# Binding a glycine-rich surface on ribonuclease VapC

How does a protein grip a surface that offers so few large side chains? This site on the bacterial ribonuclease VapC combines a glycine-rich loop, a modest hydrophobic patch and acidic edges. Much of its chemistry lies in the backbone, where a binder must compete with water for hydrogen bonds.

We begin with an 81-residue minibinder, and each step alters the best design so far, called the parent sequence. All structures and outcomes here are computed predictions, with no measurements behind them.

Target sequence: MDEIEGLVLDASALLAYLQGEPGSEIVQAALAAGAVISIVNYAEVLSRLGDAGEDPVVAHQHLQEQGLIGGLLEIVPLTEDDAVAIARLRAATRGQGLSLGDRACLATGLRLGRAVLTADRSWAAVDSGIPVRVIRP

Starting binder: MRRRGERLTKEERREARIFLLRLQELLRKEKDEEKRRLIREAIYNAYKVLRLSRLAARGENVDLEEQRERYEAAKEAIRSQ

Modelled complex:
């Protein structure tokens, strides 16, 4: 059994955990190992909860009170080096449709030397040079 | 008191994350208000352990005695279940 260690979550992975979607147990193992998420991807999570009708301020407070945000899951800020990496990833992944948020997640993985964990199967085909693990077959 | 001032080990920090996950599961299932209150207190203890670890990693002065006490309290809460 492979040990999951220190993965960088994208928004889809964290949402899968919060909503109990298939593959959520892989995200739980990543949380136990000390997973992180960039501030941009966390903003995407709060935005998606907001689209579902939950006040983002309340959602954030709830996730803090549960011990998820700031406890199990560290939110990491973007740096100037990340901005450069995001720009370079745009050129390197031209034609693959990665959003700014996707590239922020990959840049965070690059800076921290960690693989990215996602629920989005389309990332399996992306040639970013950064290891990506998908939680669903 | 014998371990005052010592940083938590990597293994102890991992255990704190596991405690927190387990306490969240216990809270979801528990209906008794007094027990729910105790579980929330344990969640806060485990959360503070991890937060203090991050502050220490950033070079901030942290109360390591507080961190150890909160770790032991969270561990005891799990054991008593």
């Amino acid at each position: 059994m492979d040990e999951i260690e220190g993965l960088v979550l994208d928004a889809s992975a964290l949402l899968a955990y919060l909503q109990g979607e298939p593959g959520s147990e892989i995200v739980q193992a990543a949380l136990a190992a000390g997973a992180v998420i960039s501030i941009v991807n966390y903003a995407e999570v709060l935005s998606r909860l907001g689209d579902a009708g939950e006040d983002p301020v309340v959602a954030h407070q709830h996730l803090q009170e549960q011990g998820l945000i700031g406890g199990l899951l560290e939110i990491v800020p973007l740096t100037e080096d990340d901005a450069v990496a995001i720009a370079r990833l745009r050129a390197a992944t031209r034609g693959q449709g990665l959003s700014l948020g996707d590239r922020a997640c990959l840049a965070t993985g690059l800076r921290l030397g960690r693989a990215v964990l996602t629920a989005d199967r389309s990332w399996a085909a992306v040639d970013s040079g950064i290891p990506v693990r998908v939680i669903r077959p | 008191m014998r371990r005052r001032g010592e940083r938590l080990t990597k293994e102890e920090r991992r255990e704190a994350r596991i405690f927190l996950l387990r306490l969240q599961e216990l809270l979801r299932k528990e209906k008794d208000e007094e027990k729910r209150r105790l579980i929330r207190e344990a969640i806060y203890n485990a959360y503070k352990v991890l937060r203090l670890s991050r502050l220490a990693a950033r070079g901030e002065n942290v109360d390591l005695e507080e961190q150890r006490e909160r770790y032991e309290a969270a561990k005891e809460a799990i054991r008593s279940q």

## The target's Ala32 region and glycine-rich loop

Binder Arg17, on helix 2, hydrogen-bonds to the backbone of target Ala32 and rests against Ala32, Gly34 and Leu72. Does R17E make a better binder than the parent sequence?

No, it is predicted to be far poorer, and no reliable bound arrangement emerges. Glutamate cannot donate a hydrogen bond to a backbone carbonyl, and its charge probably suits this acidic neighbourhood badly.

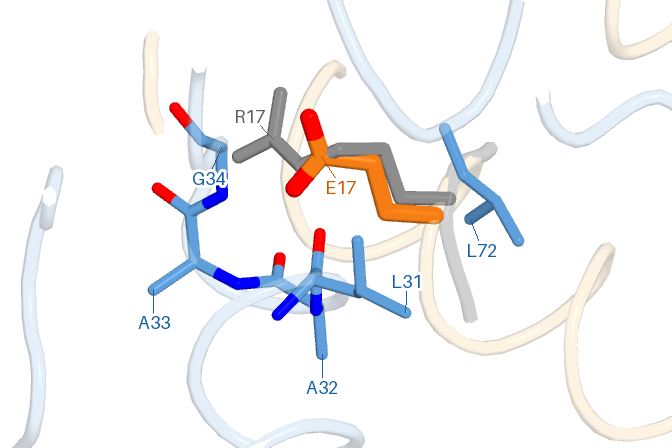
R17E is overlaid on the parent's pose near target Ala32, Gly34 and Leu72, with the old side chain gray, the new one orange and target residues blue. The close-ups each come from a single predicted structure, whose polar contacts are dashed; the text goes by what most predictions agree on, which may be fewer bonds.

On helix 3, binder Tyr47 lies against target Gly70 and Gly71. If we make Y47R, does binding suffer?

No, predicted binding improves, and Y47R enters the parent sequence. The arginine still covers those glycines, reaches target Gln64 and Gly67, and hydrogen-bonds to the backbone of Gln64 and Ile69. A long, flexible donor plausibly suits this exposed backbone, although binder Arg54 gives up its bond to target Gly71.

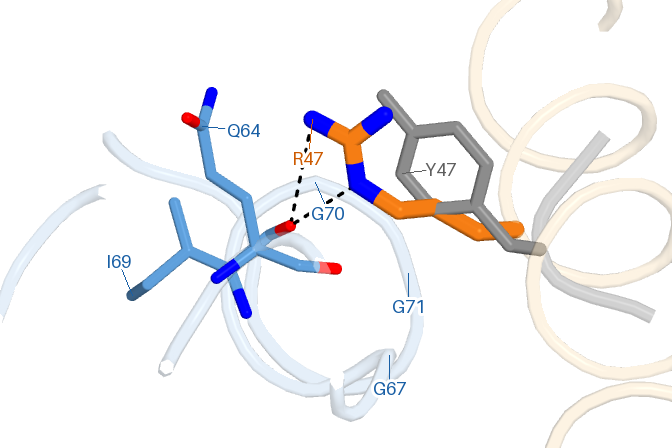
Y47R is shown with target Gln64, Gly67, Ile69, Gly70 and Gly71.

Alongside Arg47's loop contacts, binder Lys10 touches target Glu5, while binder Arg54 bonds to the backbone of target Gly70 and touches Glu74. Is binding preserved with K10L, R47L and R54F?

No, predicted binding falls sharply. The binder sits differently, with its Leu47 against target Tyr17, Gln28 and Leu72, and neither its Leu10 nor its Phe54 finds a lasting partner. Losing hydrogen-bond donors may release the loop, though no substitution is tested alone.

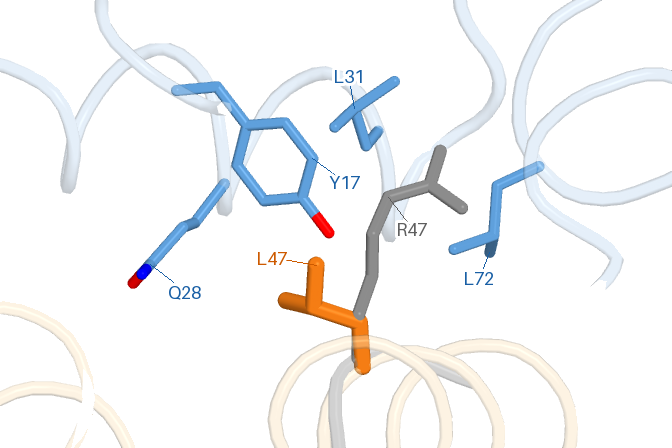
R47L is shown near target Tyr17, Gln28 and Leu72, with the parent overlaid on the new pose.

Binder Arg14 grazes target Ala32, binder Ile43 touches target Gln66, and Arg47 holds the loop backbone. What do R14K, I43V and R47A do to complex formation?

They are predicted to leave it about the same, so the parent sequence stays. Lys14 and Val43 keep the old contacts, while Ala47 only brushes the loop. Binder Arg54 regains its bond to target Gly71, which may compensate. In this combination, at least, Arg47 appears dispensable.

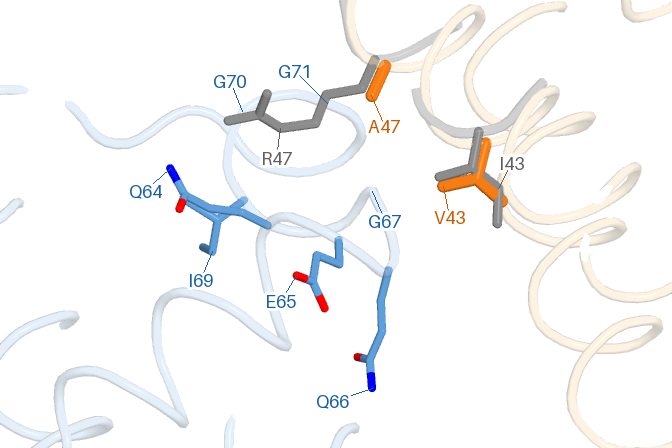
R47A and I43V are shown beside target Gln64, Gln66, Gly67, Gly70 and Gly71.

## Along binder helices 2 and 3

In the parent sequence, binder Arg17 forms a salt bridge with target Glu5 and bonds to the backbone of Ala32 and Ala33. Binder Lys10 also meets Glu5, and Arg47 spans the loop. Do K10G, R17Y and R47Q compromise recognition?

Yes, predicted recognition is severely compromised, leaving no trustworthy placement. Tyrosine cannot reproduce arginine's charge, and glycine may loosen the helix, but their effects cannot be separated from that of R47Q.

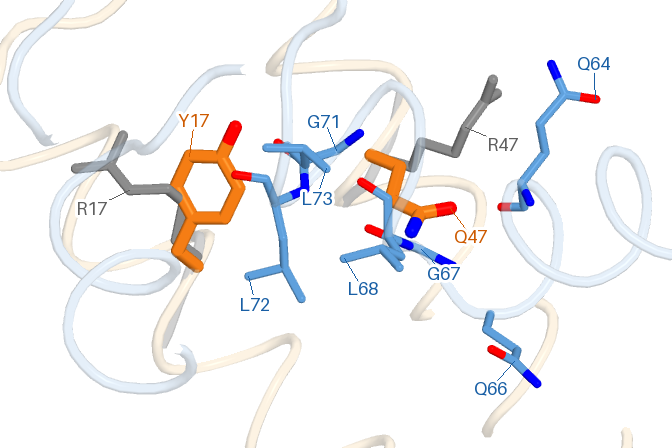
R17Y and R47Q are overlaid on the parent's pose near target Gln64, Gly67, Gly71 and Leu72.

Binder Gln24 hydrogen-bonds to target Tyr17 and the Gln66 backbone. Binder Arg17 engages target Glu5, Ala32 and Ala33, while the binder's Met1 has no regular partner. Do M1Q, R17E and Q24A give a better binder?

No, a much poorer one is predicted, in a different pose. Glu17 now hydrogen-bonds to target Gln28, Ala24 touches target Gly67 and Leu72, and Gln1 stays free. The lost backbone bonds probably help position helix 2 in the parent.

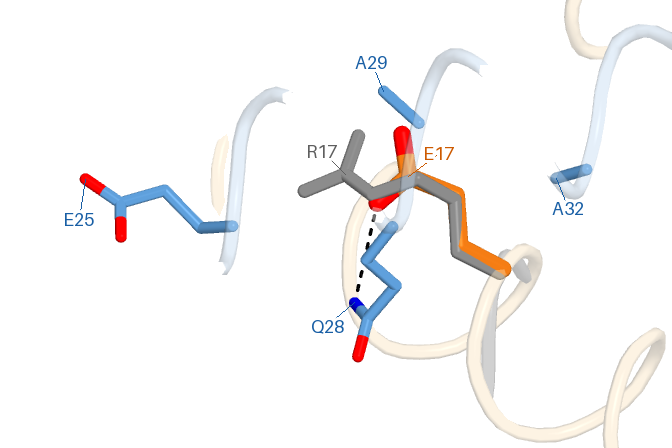
R17E is shown near target Gln28, Ala29 and Ala32, with the parent overlaid on the new pose.

Binder Leu50 rests on target Gly71, next to Arg47's loop contacts, whereas binder Arg7 makes no lasting contact. Would binding suffer with R7E, R47P and L50A?

Yes, it is expected to suffer greatly, and the binder's position becomes uncertain. Proline lacks the backbone hydrogen that a helix uses, so distortion of helix 3 is a reasonable suspect, perhaps compounded by trimming Leu50.

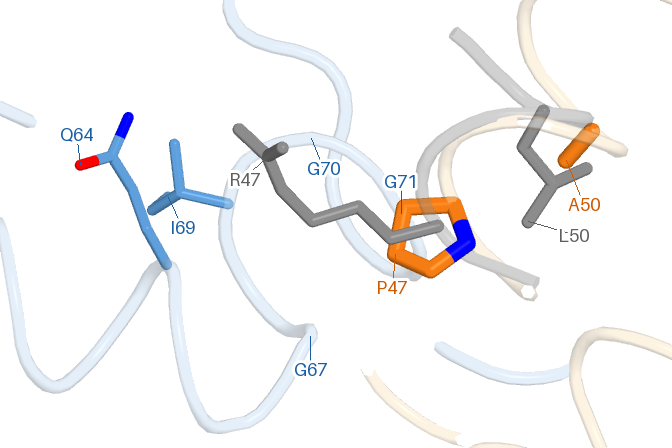
R47P and L50A are shown with target Gln64, Ile69, Gly70 and Gly71.

Binder Arg17 and Gln24 bond to the target backbone around Ala32 and Gln66, respectively, while binder Tyr44 has no consistent partner. Is binding preserved with R17E, Q24R and Y44R?

No, modelled binding is greatly reduced, without a dependable pose. Arginines added elsewhere do not rescue the charge reversal, suggesting that where a charge sits matters more than the total.

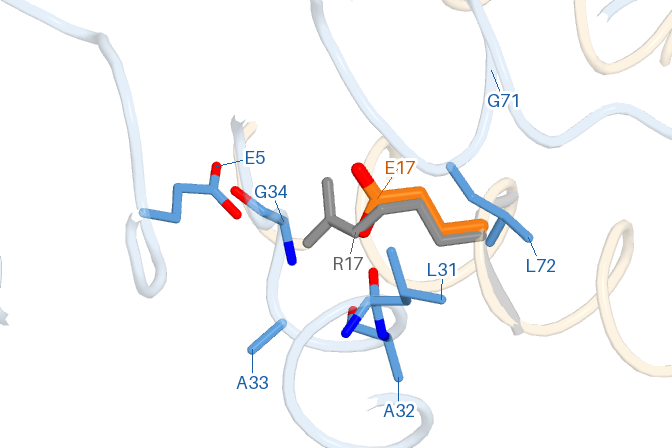
R17E is overlaid on the parent's pose beside target Glu5, Ala32, Ala33 and Leu72.

Now take the same backbone-binding pair, Arg17 and Gln24, with the binder's unengaged Arg7. How do R7L, R17D and Q24A affect complex formation?

It is predicted to be strongly disfavoured, and no clear binding mode appears. Aspartate probably shares glutamate's difficulty near target Glu5, while alanine cannot replace glutamine's hydrogen bonds.

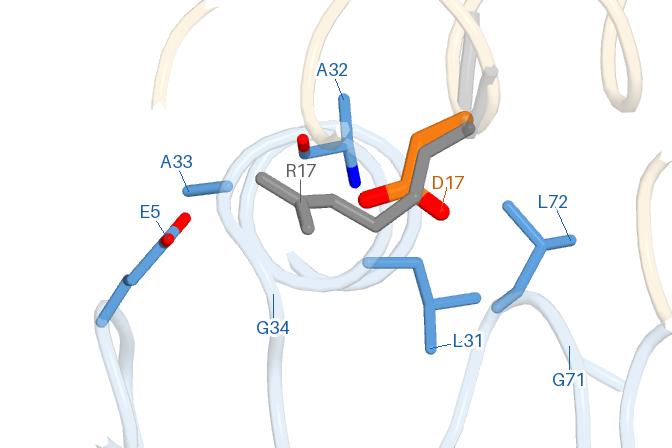
R17D is overlaid on the parent's pose beside target Glu5, Ala32, Ala33 and Leu72.

## Around target Leu72 and Gln66

Binder Leu21 nestles among target Gln28, Ala32 and Leu72, and binder Gln24 and Ile43 both meet target Gln66. Do L21E, Q24R and I43T compromise recognition?

Yes, the predicted loss is large, and the binder cannot be placed reliably. One likely contribution is the cost of pulling a charged glutamate out of water onto a mostly nonpolar patch.

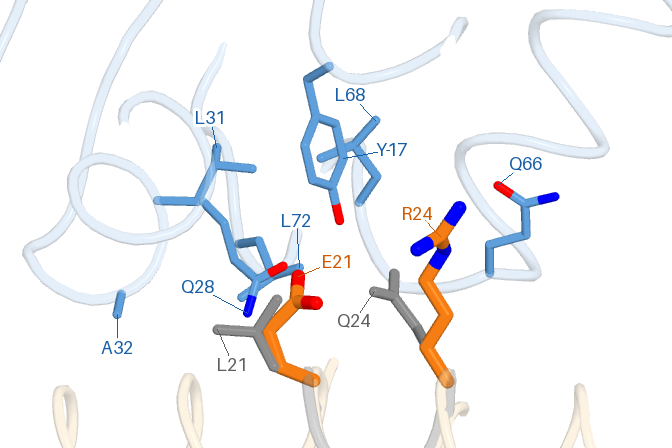
Q24R and L21E are overlaid on the parent's pose near target Tyr17, Gln28, Gln66 and Leu72.

Suppose those same contacts around target Leu72 and Gln66 are handed to uncharged residues. Do L21N, Q24Y and I43N improve on the parent sequence?

No, predicted binding is far poorer, again with no settled arrangement. Added charge is therefore not required for a loss here. The asparagines may sacrifice hydrophobic packing, and tyrosine may fit poorly in glutamine's place.

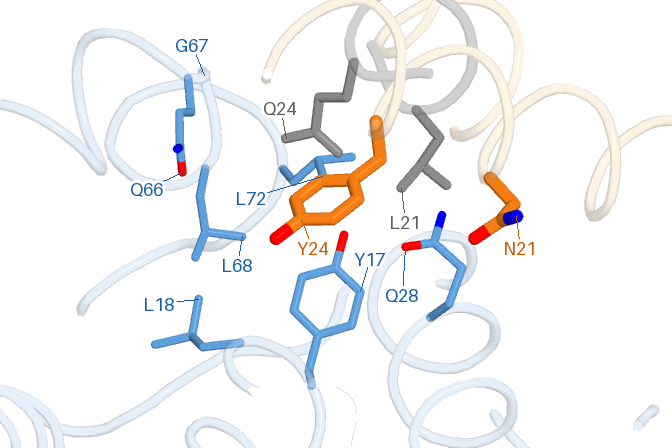
Q24Y and L21N are shown with target Tyr17, Gln28, Gln66 and Leu72.

## The target's Glu74 edge and the binder's periphery

Along helix 3, binder Ile43, Arg47 and Arg54 follow the target from Gln66 across the loop to Glu74. Would I43F, R47T and R54H hurt binding?

Yes, computed binding suffers badly. Phe43 touches target Glu65 and Gln66, Thr47 meets target Gly70, and His54 just brushes target Glu74. Binder Leu21 gains contact with target Tyr17, but binder Arg58 loses its salt bridge to Glu74. The new packing apparently cannot repay the lost polar bonds.

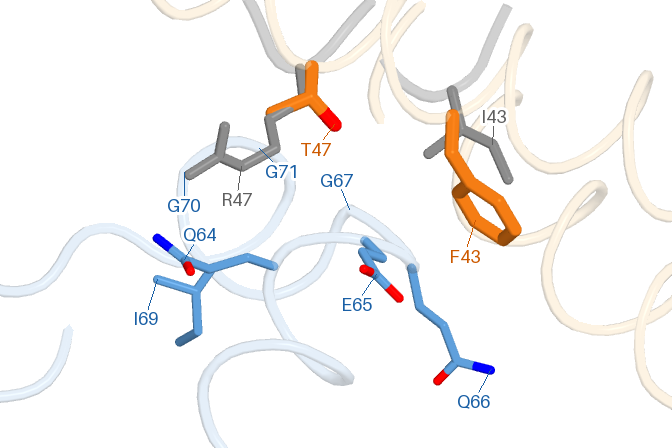
R47T and I43F are shown beside target Glu65, Gln66 and Gly70.

Binder Arg17 and Arg58 pair with target Glu5 and Glu74, respectively, while Arg47 bonds to the loop. Is binding preserved with R17K, R47T and R58E?

No, it is predicted to be reduced. Lys17 touches target Ala32 and Leu72 without the salt bridge or backbone bonds, Thr47 skims the loop, and Glu58 disengages. Binder Leu21 again reaches target Tyr17. Positive charge alone may be insufficient at binder position 17, though the other substitutions could explain the decline.

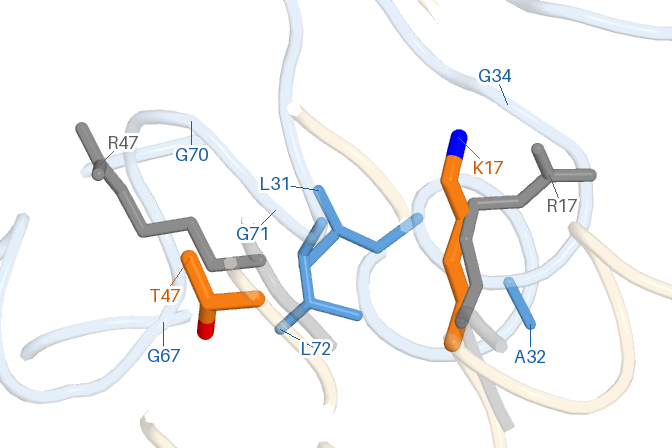
R17K and R47T are shown with target Ala32, Gly70, Gly71 and Leu72.

The binder's Met1 sits in a loop with no persistent target contact. What does M1Q alone do to complex formation?

It is predicted to leave it essentially unaffected, and the parent sequence is retained. Gln1 is equally unengaged, as we might expect of a free chain end.

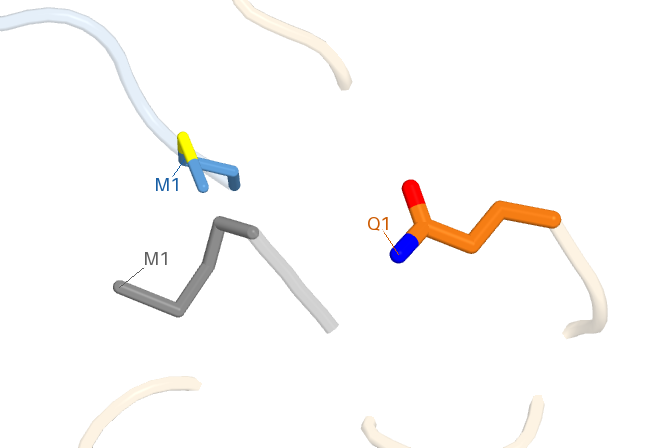
Binder substitution M1Q is shown with the target's own Met1, with the parent overlaid on the new pose.

Binder Arg7 is unengaged, binder Arg14 grazes target Ala32, and binder Arg54 contacts target Gly70 and Glu74. Do R7A, R14A and R54S compromise recognition?

Yes, predicted recognition drops steeply. The alanines change little in contact, but Ser54 loses hold of the target, and binder Arg58 loses its salt bridge. This points toward Arg54, although removing so much positive charge could also weaken attraction to an acidic target.

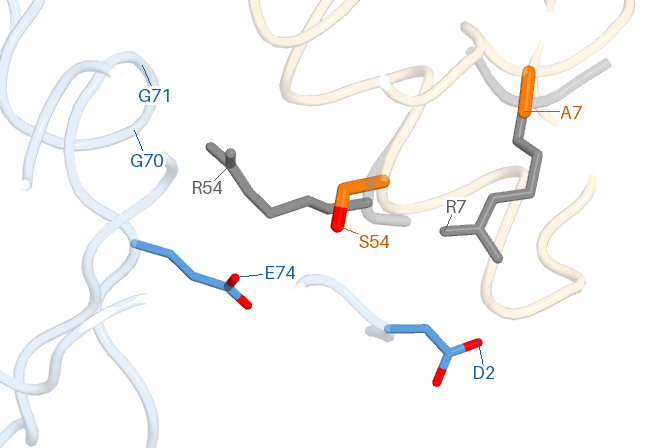
R54S and R7A are shown with target Asp2, Gly70, Gly71 and Glu74.

Binder Arg51 lightly touches target Gly70, while binder Met1 and Lys48 have no stable partners. Do M1N, K48E and R51I make a better binder?

Yes, it is predicted to be better, and all three substitutions enter the parent sequence. Ile51 settles against target Gly70, binder Arg54 recovers its backbone bond to target Gly71, and Asn1 and Glu48 remain unengaged. Closer packing over glycine is a plausible cause, but R51I is not tested alone.

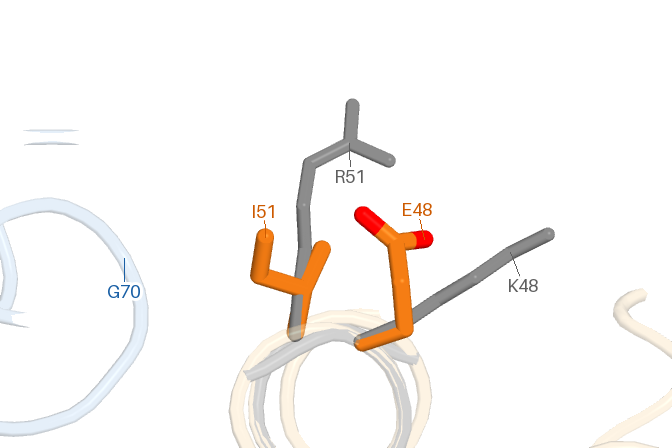
R51I and K48E are shown with target Gly70.

## The patch beside target Gln28

Binder Leu21 still fits against target Gln28, Ala32 and Leu72. If we make L21Y, does binding suffer?

Yes, predicted binding suffers greatly, with no convincing pose, so leucine stays. Tyrosine may be too bulky or too polar here, which would also fit the losses in variants carrying glutamate or asparagine.

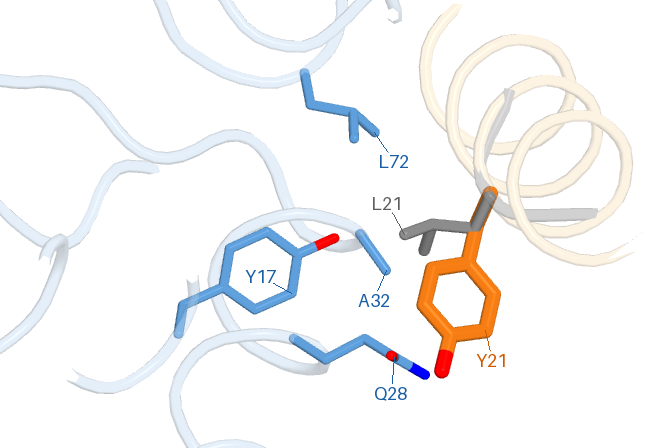
L21Y is overlaid on the parent's pose near target Tyr17, Gln28, Ala32 and Leu72.

## The interface as a whole

The best design carries M1N, Y47R, K48E and R51I. It is predicted to bind far better than the starting binder, with a confidently modelled interface.

Final binder: NRRRGERLTKEERREARIFLLRLQELLRKEKDEEKRRLIREAIYNAREVLILSRLAARGENVDLEEQRERYEAAKEAIRSQ

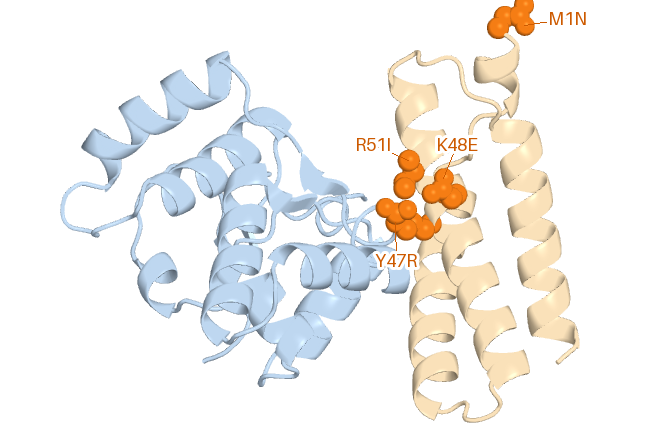
The final complex shows the target in pale blue and the binder in pale orange, with side chains that differ from the start as orange spheres.

So what does this target want? On binder helix 2, the predictions favour arginine at 17, bonding to the backbone of target Ala32 and Ala33, and leucine at 21, fitting the patch around target Leu72. Single substitutions support both. Binder Leu20 adds packing, Gln24 adds hydrogen bonds, and Lys10 pairs with target Glu5, though their individual contributions are untested.

On helix 3, the predictions favour long hydrogen-bond donors facing the loop backbone: arginine at 54, and at 47, where alanine is nevertheless tolerated in one combination. Around them, aliphatic Ile43, Leu50 and Ile51 cover target Gln66, Gly71 and Gly70, while binder Arg54 and Arg58 pair with target Glu74.

The predictions argue against acidic residues at binder position 17, polar or bulky ones at 21 and, less directly, proline within helix 3 or the loss of Arg54. Overall, they favour a binder that donates hydrogen bonds to the exposed backbone and surrounds those bonds with close-fitting nonpolar side chains.